The target is PTS sugar transporter subunit IIA from a Gammaproteobacteria bacterium.

Target sequence: MAHNEFLHVVIRFETIFTPVTVRFVHNCQSRKSALQHSAQIIHQERKSIDSRKLLEKLTEREELACTVIDDTRVALPHCRLEECSTPIGALLRFKPDVPFGNAGAVTLAFTLVVPVETDDDHLQILKTIAMVCSDPSQLGELLEARSPTSLRDTFLSFARQIE

Starting binder: SDFAEALAELRRIARELKREARRNGLRGSREFRRLRVKLILAPELAISEDDGFVSRRDFDRFMRDLNREFRRFKRAARR

Backbone model:
């Protein structure tokens, strides 16, 4: 939990959502498949993270408390993983939207994996994503992105502004 | 108290915030946005407290601050 000191941790989102881990996914039909895509793409970028183990942990976390941000069509699937040494994620855009159970359909999933011992980075990363997605103008621009590169660049630009 | 009770309380606050903001046309306000972000983070803090990564004291303080801010939001909305 952050306190009132003036020192801030700078999150390098470009190392979390890389050109490899930002993708458009077509015809994904379920939450499980969406989480599986995220796990596979994260494994592709970071081989030390096993995709089956990651899918299991993402599913377990989602079952505790749904990560869909109300009224945004965005989900923030995330988990801690022992094999994760530094934060890494995947940003997926779905066409059509993917059902996330009773929480509704999702266009964007920000999947995040963090080390077990990383509380401050975990919360700061999620806070920044939540702030972008809770701003209707910034969310609108993310939802209108036409390519994975544009989606990534747009998010990175907004994340830097929140600083 | 326990983890399930914390999540239930958070769901109750989230539903009430949504209803109050809709009734009063405040879904675009800075206060609504701040509360929404806190409600997105609160389950993570509850889980982290349950796992031992966040102290009970820090979680309780977060919940008190959230409830205080929500009560203030409701008072302002009635004007």
């Amino acid at each position: 939990m952050a306190h009132n000191e003036f020192l801030h941790v700078v999150i390098r989102f470009e190392t979390i959502f890389t050109p490899v881990t930002v993708r458009f996914v077509h015809n994904c039909q379920s939450r499980k498949s969406a989480l599986q895509h995220s796990a596979q793409i994260i494994h592709q970028e970071r081989k030390s993270i096993d995709s089956r183990k990651l899918l299991e942990k993402l599913t377990e976390r989602e079952e505790l408390a749904c990560t869909v941000i109300d009224d945004t069509r965005v989900a923030l699937p995330h988990c801690r993983l022992e094999e994760c040494s530094t934060p890494i994620g995947a940003l997926l855009r779905f066409k059509p939207d993917v059902p996330f159970g009773n929480a509704g359909a999702v266009t964007l999933a920000f999947t995040l994996v963090v080390p077990v011992e990383t509380d401050d980075d975990h919360l700061q990363i999620l806070k920044t994503i939540a702030m972008v997605c809770s701003d209707p103008s910034q969310l609108g621009e993310l939802l209108e992105a036409r390519s994975p590169t544009s989606l990534r660049d747009t998010f990175l630009s907004f994340a830097r502004q929140i600083e | 108290s326990d983890f399930a009770e914390a999540l239930a309380e958070l769901r109750r606050i989230a539903r009430e915030l949504k209803r109050e903001a809709r009734r009063n046309g405040l879904r675009g306000s800075r206060e609504f946005r701040r509360l929404r972000v806190k409600l997105i983070l609160a389950p993570e803090l509850a889980i982290s407290e349950d796992d031992g990564f966040v102290s009970r004291r820090d979680f309780d303080r977060f919940m008190r601050d959230l409830n205080r801010e929500f009560r203030r939001f409701k008072r302002a909305a009635r004007r």

Every structure and outcome below is a computer prediction, untested by experiment.

After K18→H and E44→T, the binder was predicted to hold the target far more loosely than the parent sequence did. K18, in the binder's first helix, had formed salt bridges with target D70 and D71, whereas histidine only grazed D70. In the second helix, threonine kept E44's hydrogen bond to target H78 but reduced its salt bridge with target R61 to a hydrogen bond. Both mutations removed charge pairing, a likely cause of the drop.

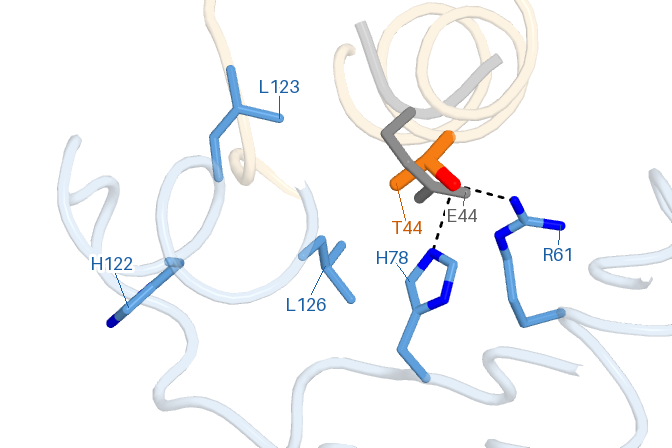
E44→T near target R61 and H78, with the old side chain gray, the new one orange and target residues blue. Here and below, any dashes link polar atoms that lie close in one sampled model; the discussion ignores those that don't recur across predictions.

Swapped into the parent sequence, E44→L and L45→F severely impaired predicted binding. Leucine could neither pair with target R61 nor hydrogen-bond to H78, and merely brushed them. Phenylalanine still rested against target L123 as L45 had, so suspicion fell mainly on the missing glutamate.

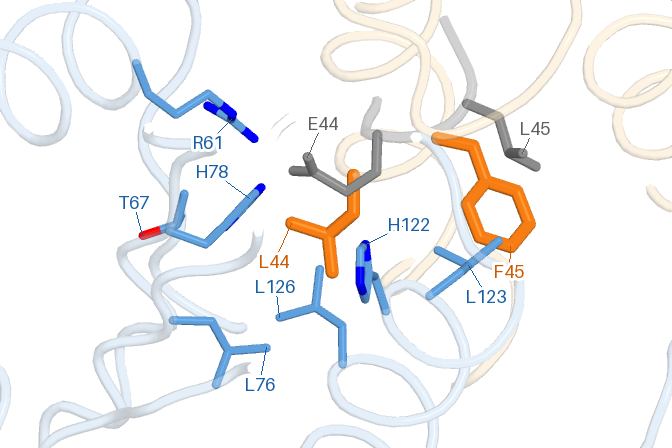
E44→L and L45→F with target R61, H78 and L123.

The variant with R11→Y, L41→F and E44→F showed greatly reduced predicted binding, with no reliable placement on the target. R11 had been peripheral, but L41 had lain against target L126 and K127. Bulky rings there and in place of the charged E44 may have fitted poorly.

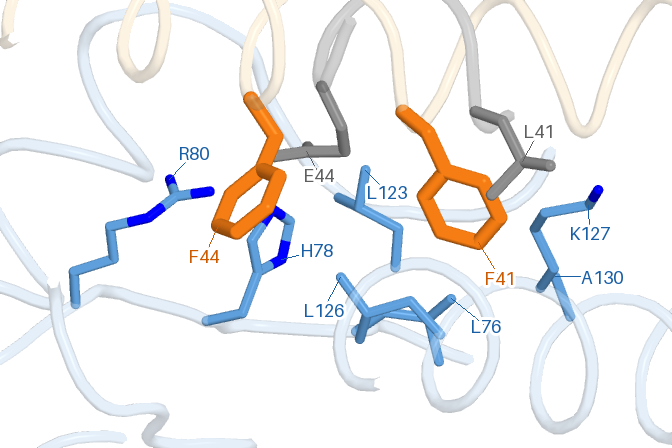
E44→F and L41→F with target H78, L126 and K127.

Introduced together, V37→W, L41→E and P43→N were a setback for predicted binding. Tryptophan spread onto target L126 and K127, formerly L41's partners, while the new glutamate lay against L123 and asparagine met A65. Binder I40 and L45 lost their hydrophobic contacts, suggesting that the extra bulk or charge had unsettled the helix's fit.

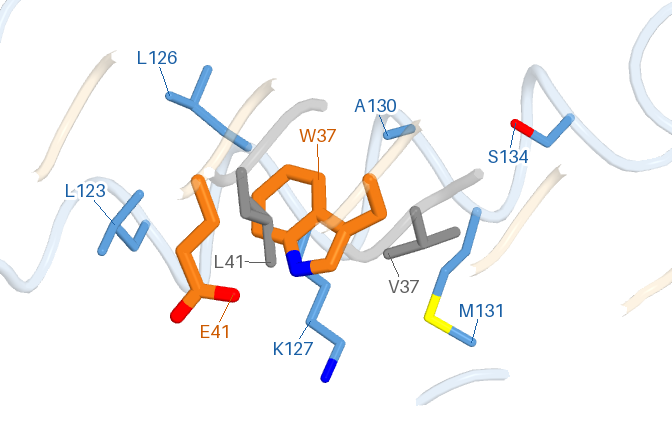
V37→W and L41→E with target L123, L126, K127 and A130.

With I40→S and L41→H, the binder's modelled grip was far weaker than the parent's, and no dependable pose emerged. I40 had covered target I69 and A130, beside L41's patch. Making both residues polar probably stripped away too much nonpolar surface.

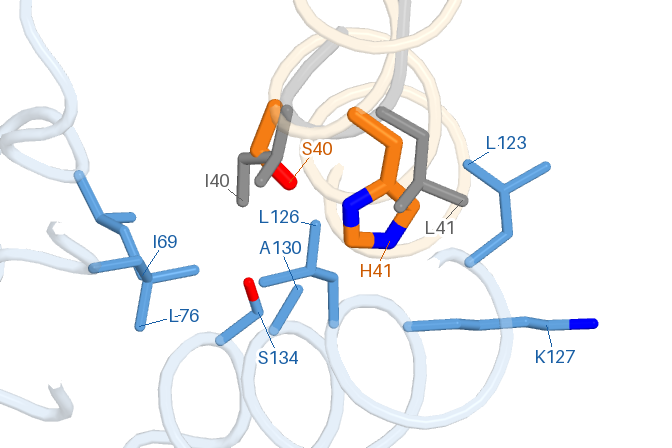
I40→S and L41→H overlaid on the parent's pose, near target I69, L126 and A130.

Making R33→E and E44→K sharply impaired predicted binding and left the binder's position uncertain. R33, in the second helix, had paired with target D135, and E44 with target R61. Both reversals would bring like charges together.

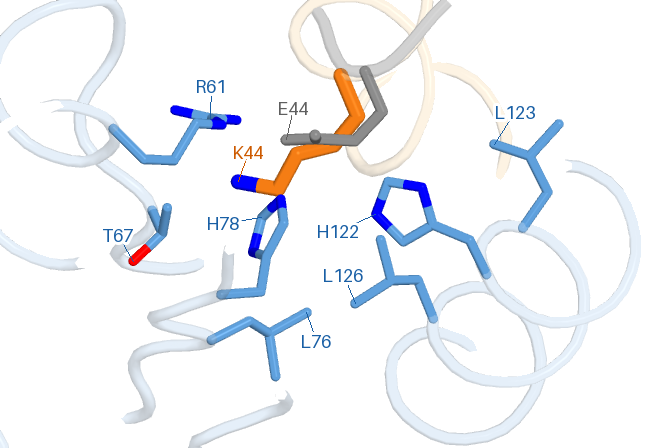
E44→K overlaid on the parent's pose, near target R61 and H78.

The R33→Q, P43→H and L45→F variant showed essentially unchanged predicted binding. Glutamine gave up the salt bridge to target D135 and settled against S134, histidine skimmed A65, and phenylalanine stayed on L123. The R33 bridge thus looked dispensable here, and tolerance of F45 further implicated E44→L in the earlier drop.

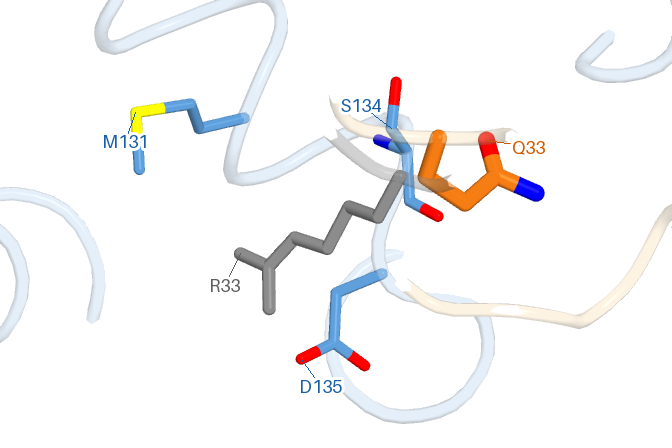
R33→Q with target M131, S134 and D135.

In this binder, F32→Y and I47→V improved predicted binding. Position 32 had no lasting target contact either way, and valine touched target R61 and L64 just as isoleucine had. Elsewhere, binder F3 gained packing on target L64, and E44 on L123, perhaps reflecting slightly closer seating. This variant became the parent sequence.

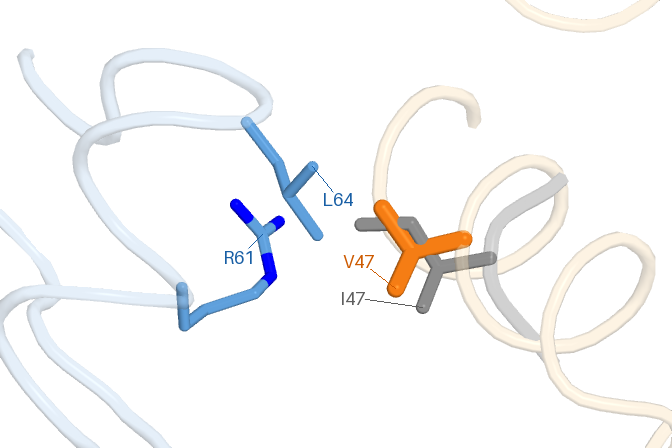
I47→V with target R61 and L64.

After F3→L, L7→M and R33→E, the binder was expected to hold on far more loosely than its new parent. The pose shifted, and the three positions lost their respective contacts with target L64, A65, and M131 and D135. Since neutral glutamine had been tolerated at 33, repulsion from D135 was plausible, though lost first-helix packing could also have mattered.

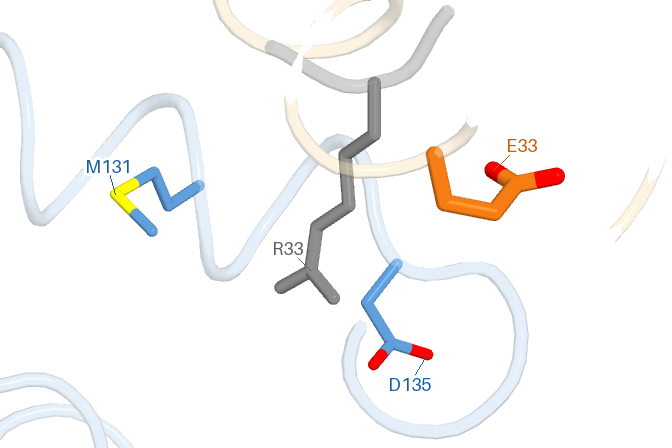
R33→E with target M131 and D135.

Placed in the parent sequence, F3→Y, L41→M and F53→N badly impaired computed binding. Tyrosine stayed on target L64, but methionine traded L126 for L123. In the loop after the second helix, asparagine lost F53's packing on target R80 and V116. Either of these last two changes could have loosened the fit.

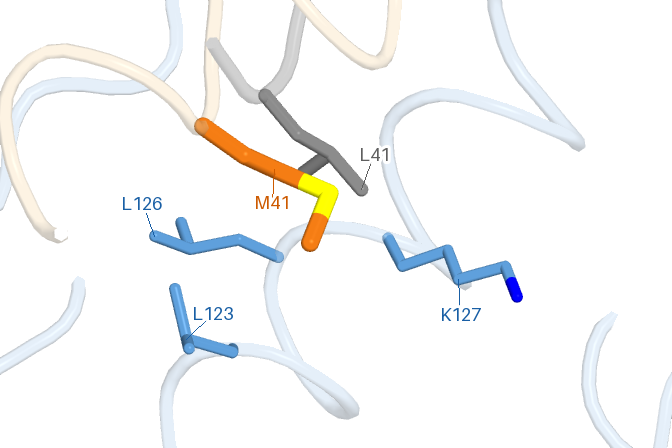
L41→M with target L123, L126 and K127.

The variant carrying R33→D, L41→Q and V47→I showed much weaker predicted binding and no trustworthy pose. Isoleucine merely restored the starting residue. Likelier causes were an acid facing target D135 and a polar amide where leucine had met L126 and K127.

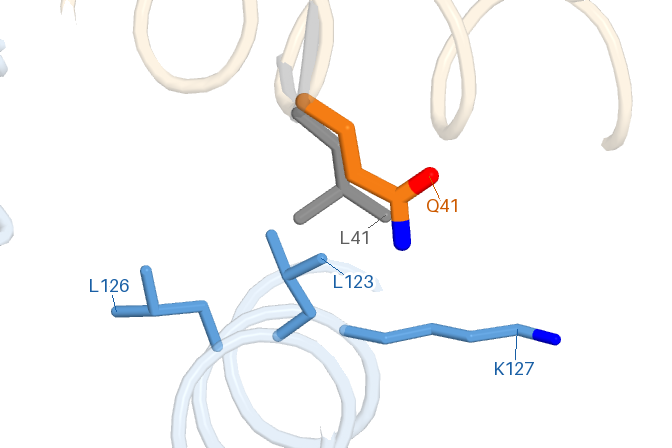
L41→Q overlaid on the parent's pose, near target L123, L126 and K127.

Together, R34→D, S48→E and F53→R were an improvement for predicted binding. E48 turned serine's hydrogen bond with target R80 into a salt bridge and also packed against H122. R53 lay along R80 despite their like charges and hydrogen-bonded to the backbone of target V116, while position 34 remained out of contact. The new polar links may explain the gain, and all three mutations entered the parent sequence.

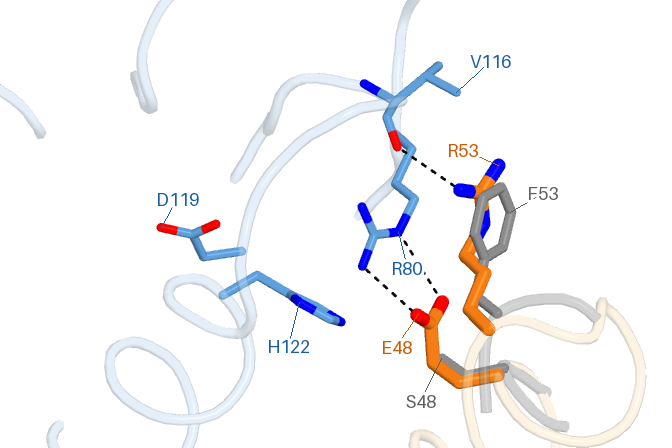
S48→E and F53→R with target R80, V116 and H122.

With K38→A, I40→V and R61→D, the binder was predicted to hold on about as tightly as the parent, which was retained. Valine preserved the packing on target I69 and A130, so a smaller hydrophobic residue apparently sufficed. Binder positions 38 and 61 had no persistent contacts before or after.

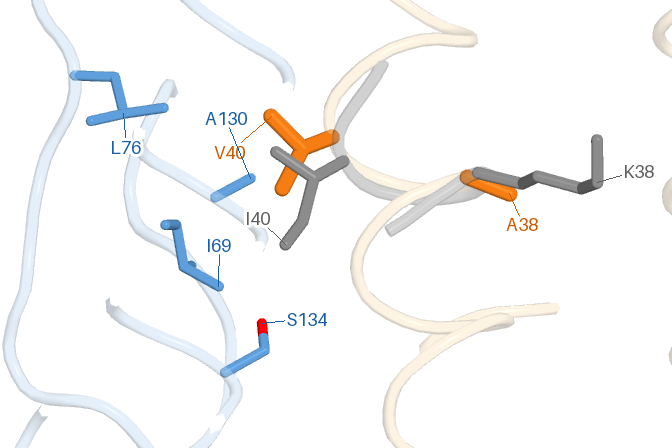
I40→V and K38→A with target I69 and A130.

Swapping in S1→N and E49→F did not appreciably alter predicted binding. Neither the binder's N-terminus nor position 49 engaged the target steadily in either form, and the loss of some packing at binder E44 and L45 carried no evident cost.

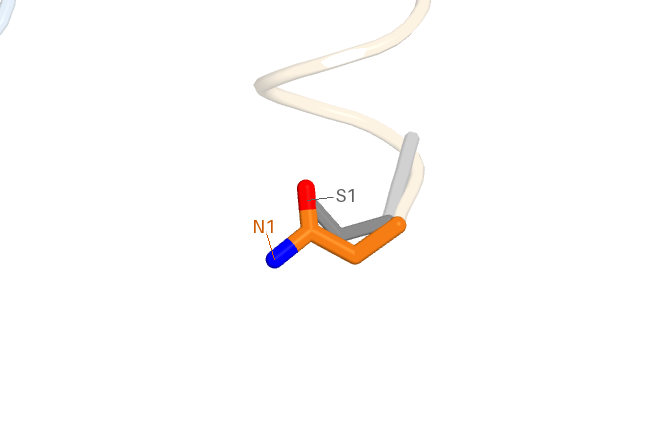
S1→N, with no target residue near enough to draw.

The L41→F, P43→L and L45→V variant showed reduced predicted binding. Phenylalanine shifted from target L126 toward L123, and valine lost hold of L123, probably being too short. L43 gained packing on target A65, but binder K18 lost its bridge to D70 and E44 its hydrogen bond to H122.

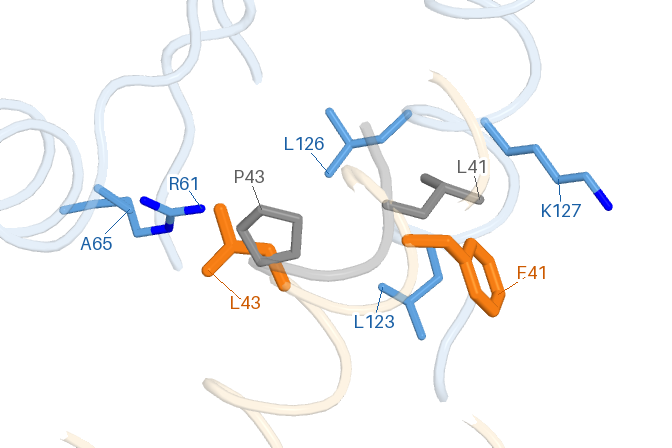
L41→F and P43→L with target A65, L123 and K127.

Introduced into the parent, E16→S, R27→D and P43→T improved predicted binding. The loop residue R27 surrendered its salt bridge with target D71, but binder R22 formed one instead. Position 16 stayed clear of the target, and threonine, like proline, only grazed target R61 and A65. Removing a proline may have steadied the helix, though the contacts did not explain the gain. This variant became the parent sequence.

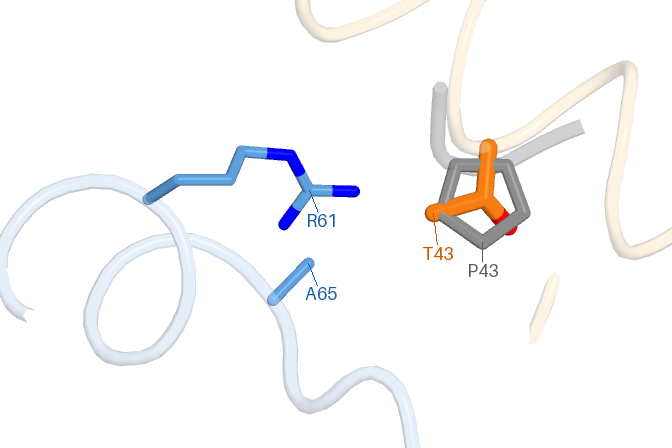
P43→T with target R61 and A65.

After D2→P, S29→T and R36→M, the modelled hold was about as tight as the parent's. Methionine replaced R36's hydrogen bond to the target D70 backbone with packing on that residue, apparently an acceptable trade. Positions 2 and 29 remained out of contact.

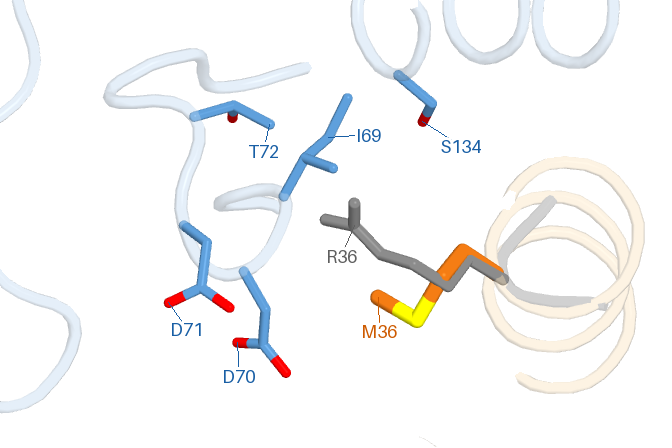
R36→M with target I69, D70 and D71.

Adding L7→E, R22→F and D65→E left predicted binding much the same. E7 retained only a glancing contact with target A65, F22 lost the bridge to D71, and position 65 slipped away from target M1. These contacts seemed nonessential, and the parent was kept.

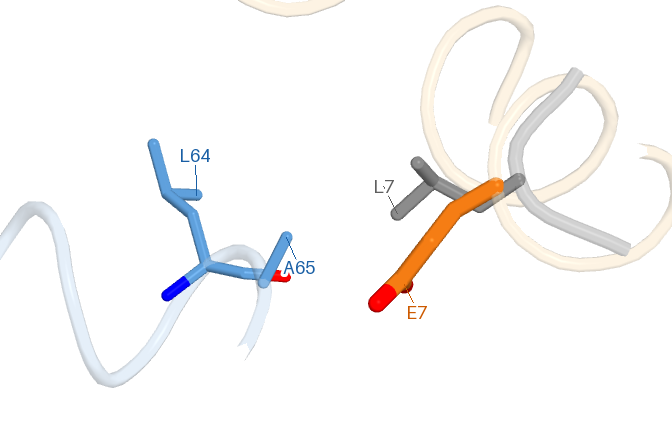
L7→E with target L64 and A65.

The best design combined E16→S, R27→D, F32→Y, R34→D, P43→T, I47→V, S48→E and F53→R. It had a confidently modelled interface and was predicted to bind far better than the starting binder.

Final sequence: SDFAEALAELRRIARSLKREARRNGLDGSREYRDLRVKLILATELAVEEDDGRVSRRDFDRFMRDLNREFRRFKRAARR

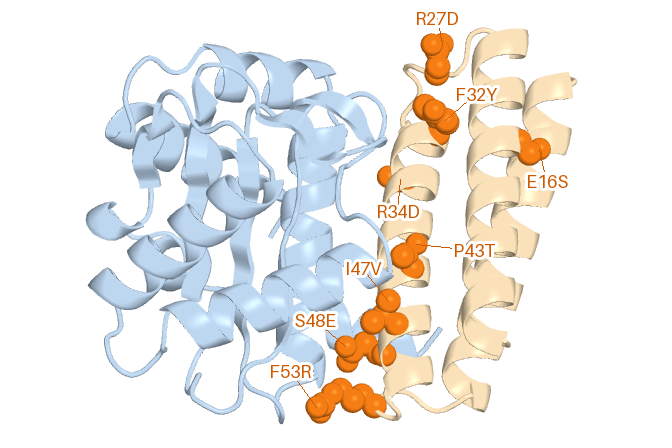
The final complex, with the target pale blue, the binder pale orange and side chains changed from the start as orange spheres.

The predictions favor a second helix that combines hydrophobic packing with matched charges, although mutations always came in groups and individual roles remain inferences. Binder position 44 wants glutamate, facing target R61, H78 and H122, and position 41 wants leucine beside K127. Every variant that replaced either fared worse. Modest hydrophobic residues suit the surrounding positions: valine at 37 against target A130 and M131, isoleucine or valine at 40 against I69, and valine at 47 against target R61. At 45, leucine or phenylalanine reaches target L123.

Around that core, the predictions favor E48 and R53 near target R80 and V116, with K18 facing the acidic D70 and D71. Binder positions 22 and 36 appear more forgiving, and 33 accepts arginine or glutamine. The changes to avoid are an acid at 33 beside target D135, polar residues at 40 and 41, and any loss of the negative charge at 44.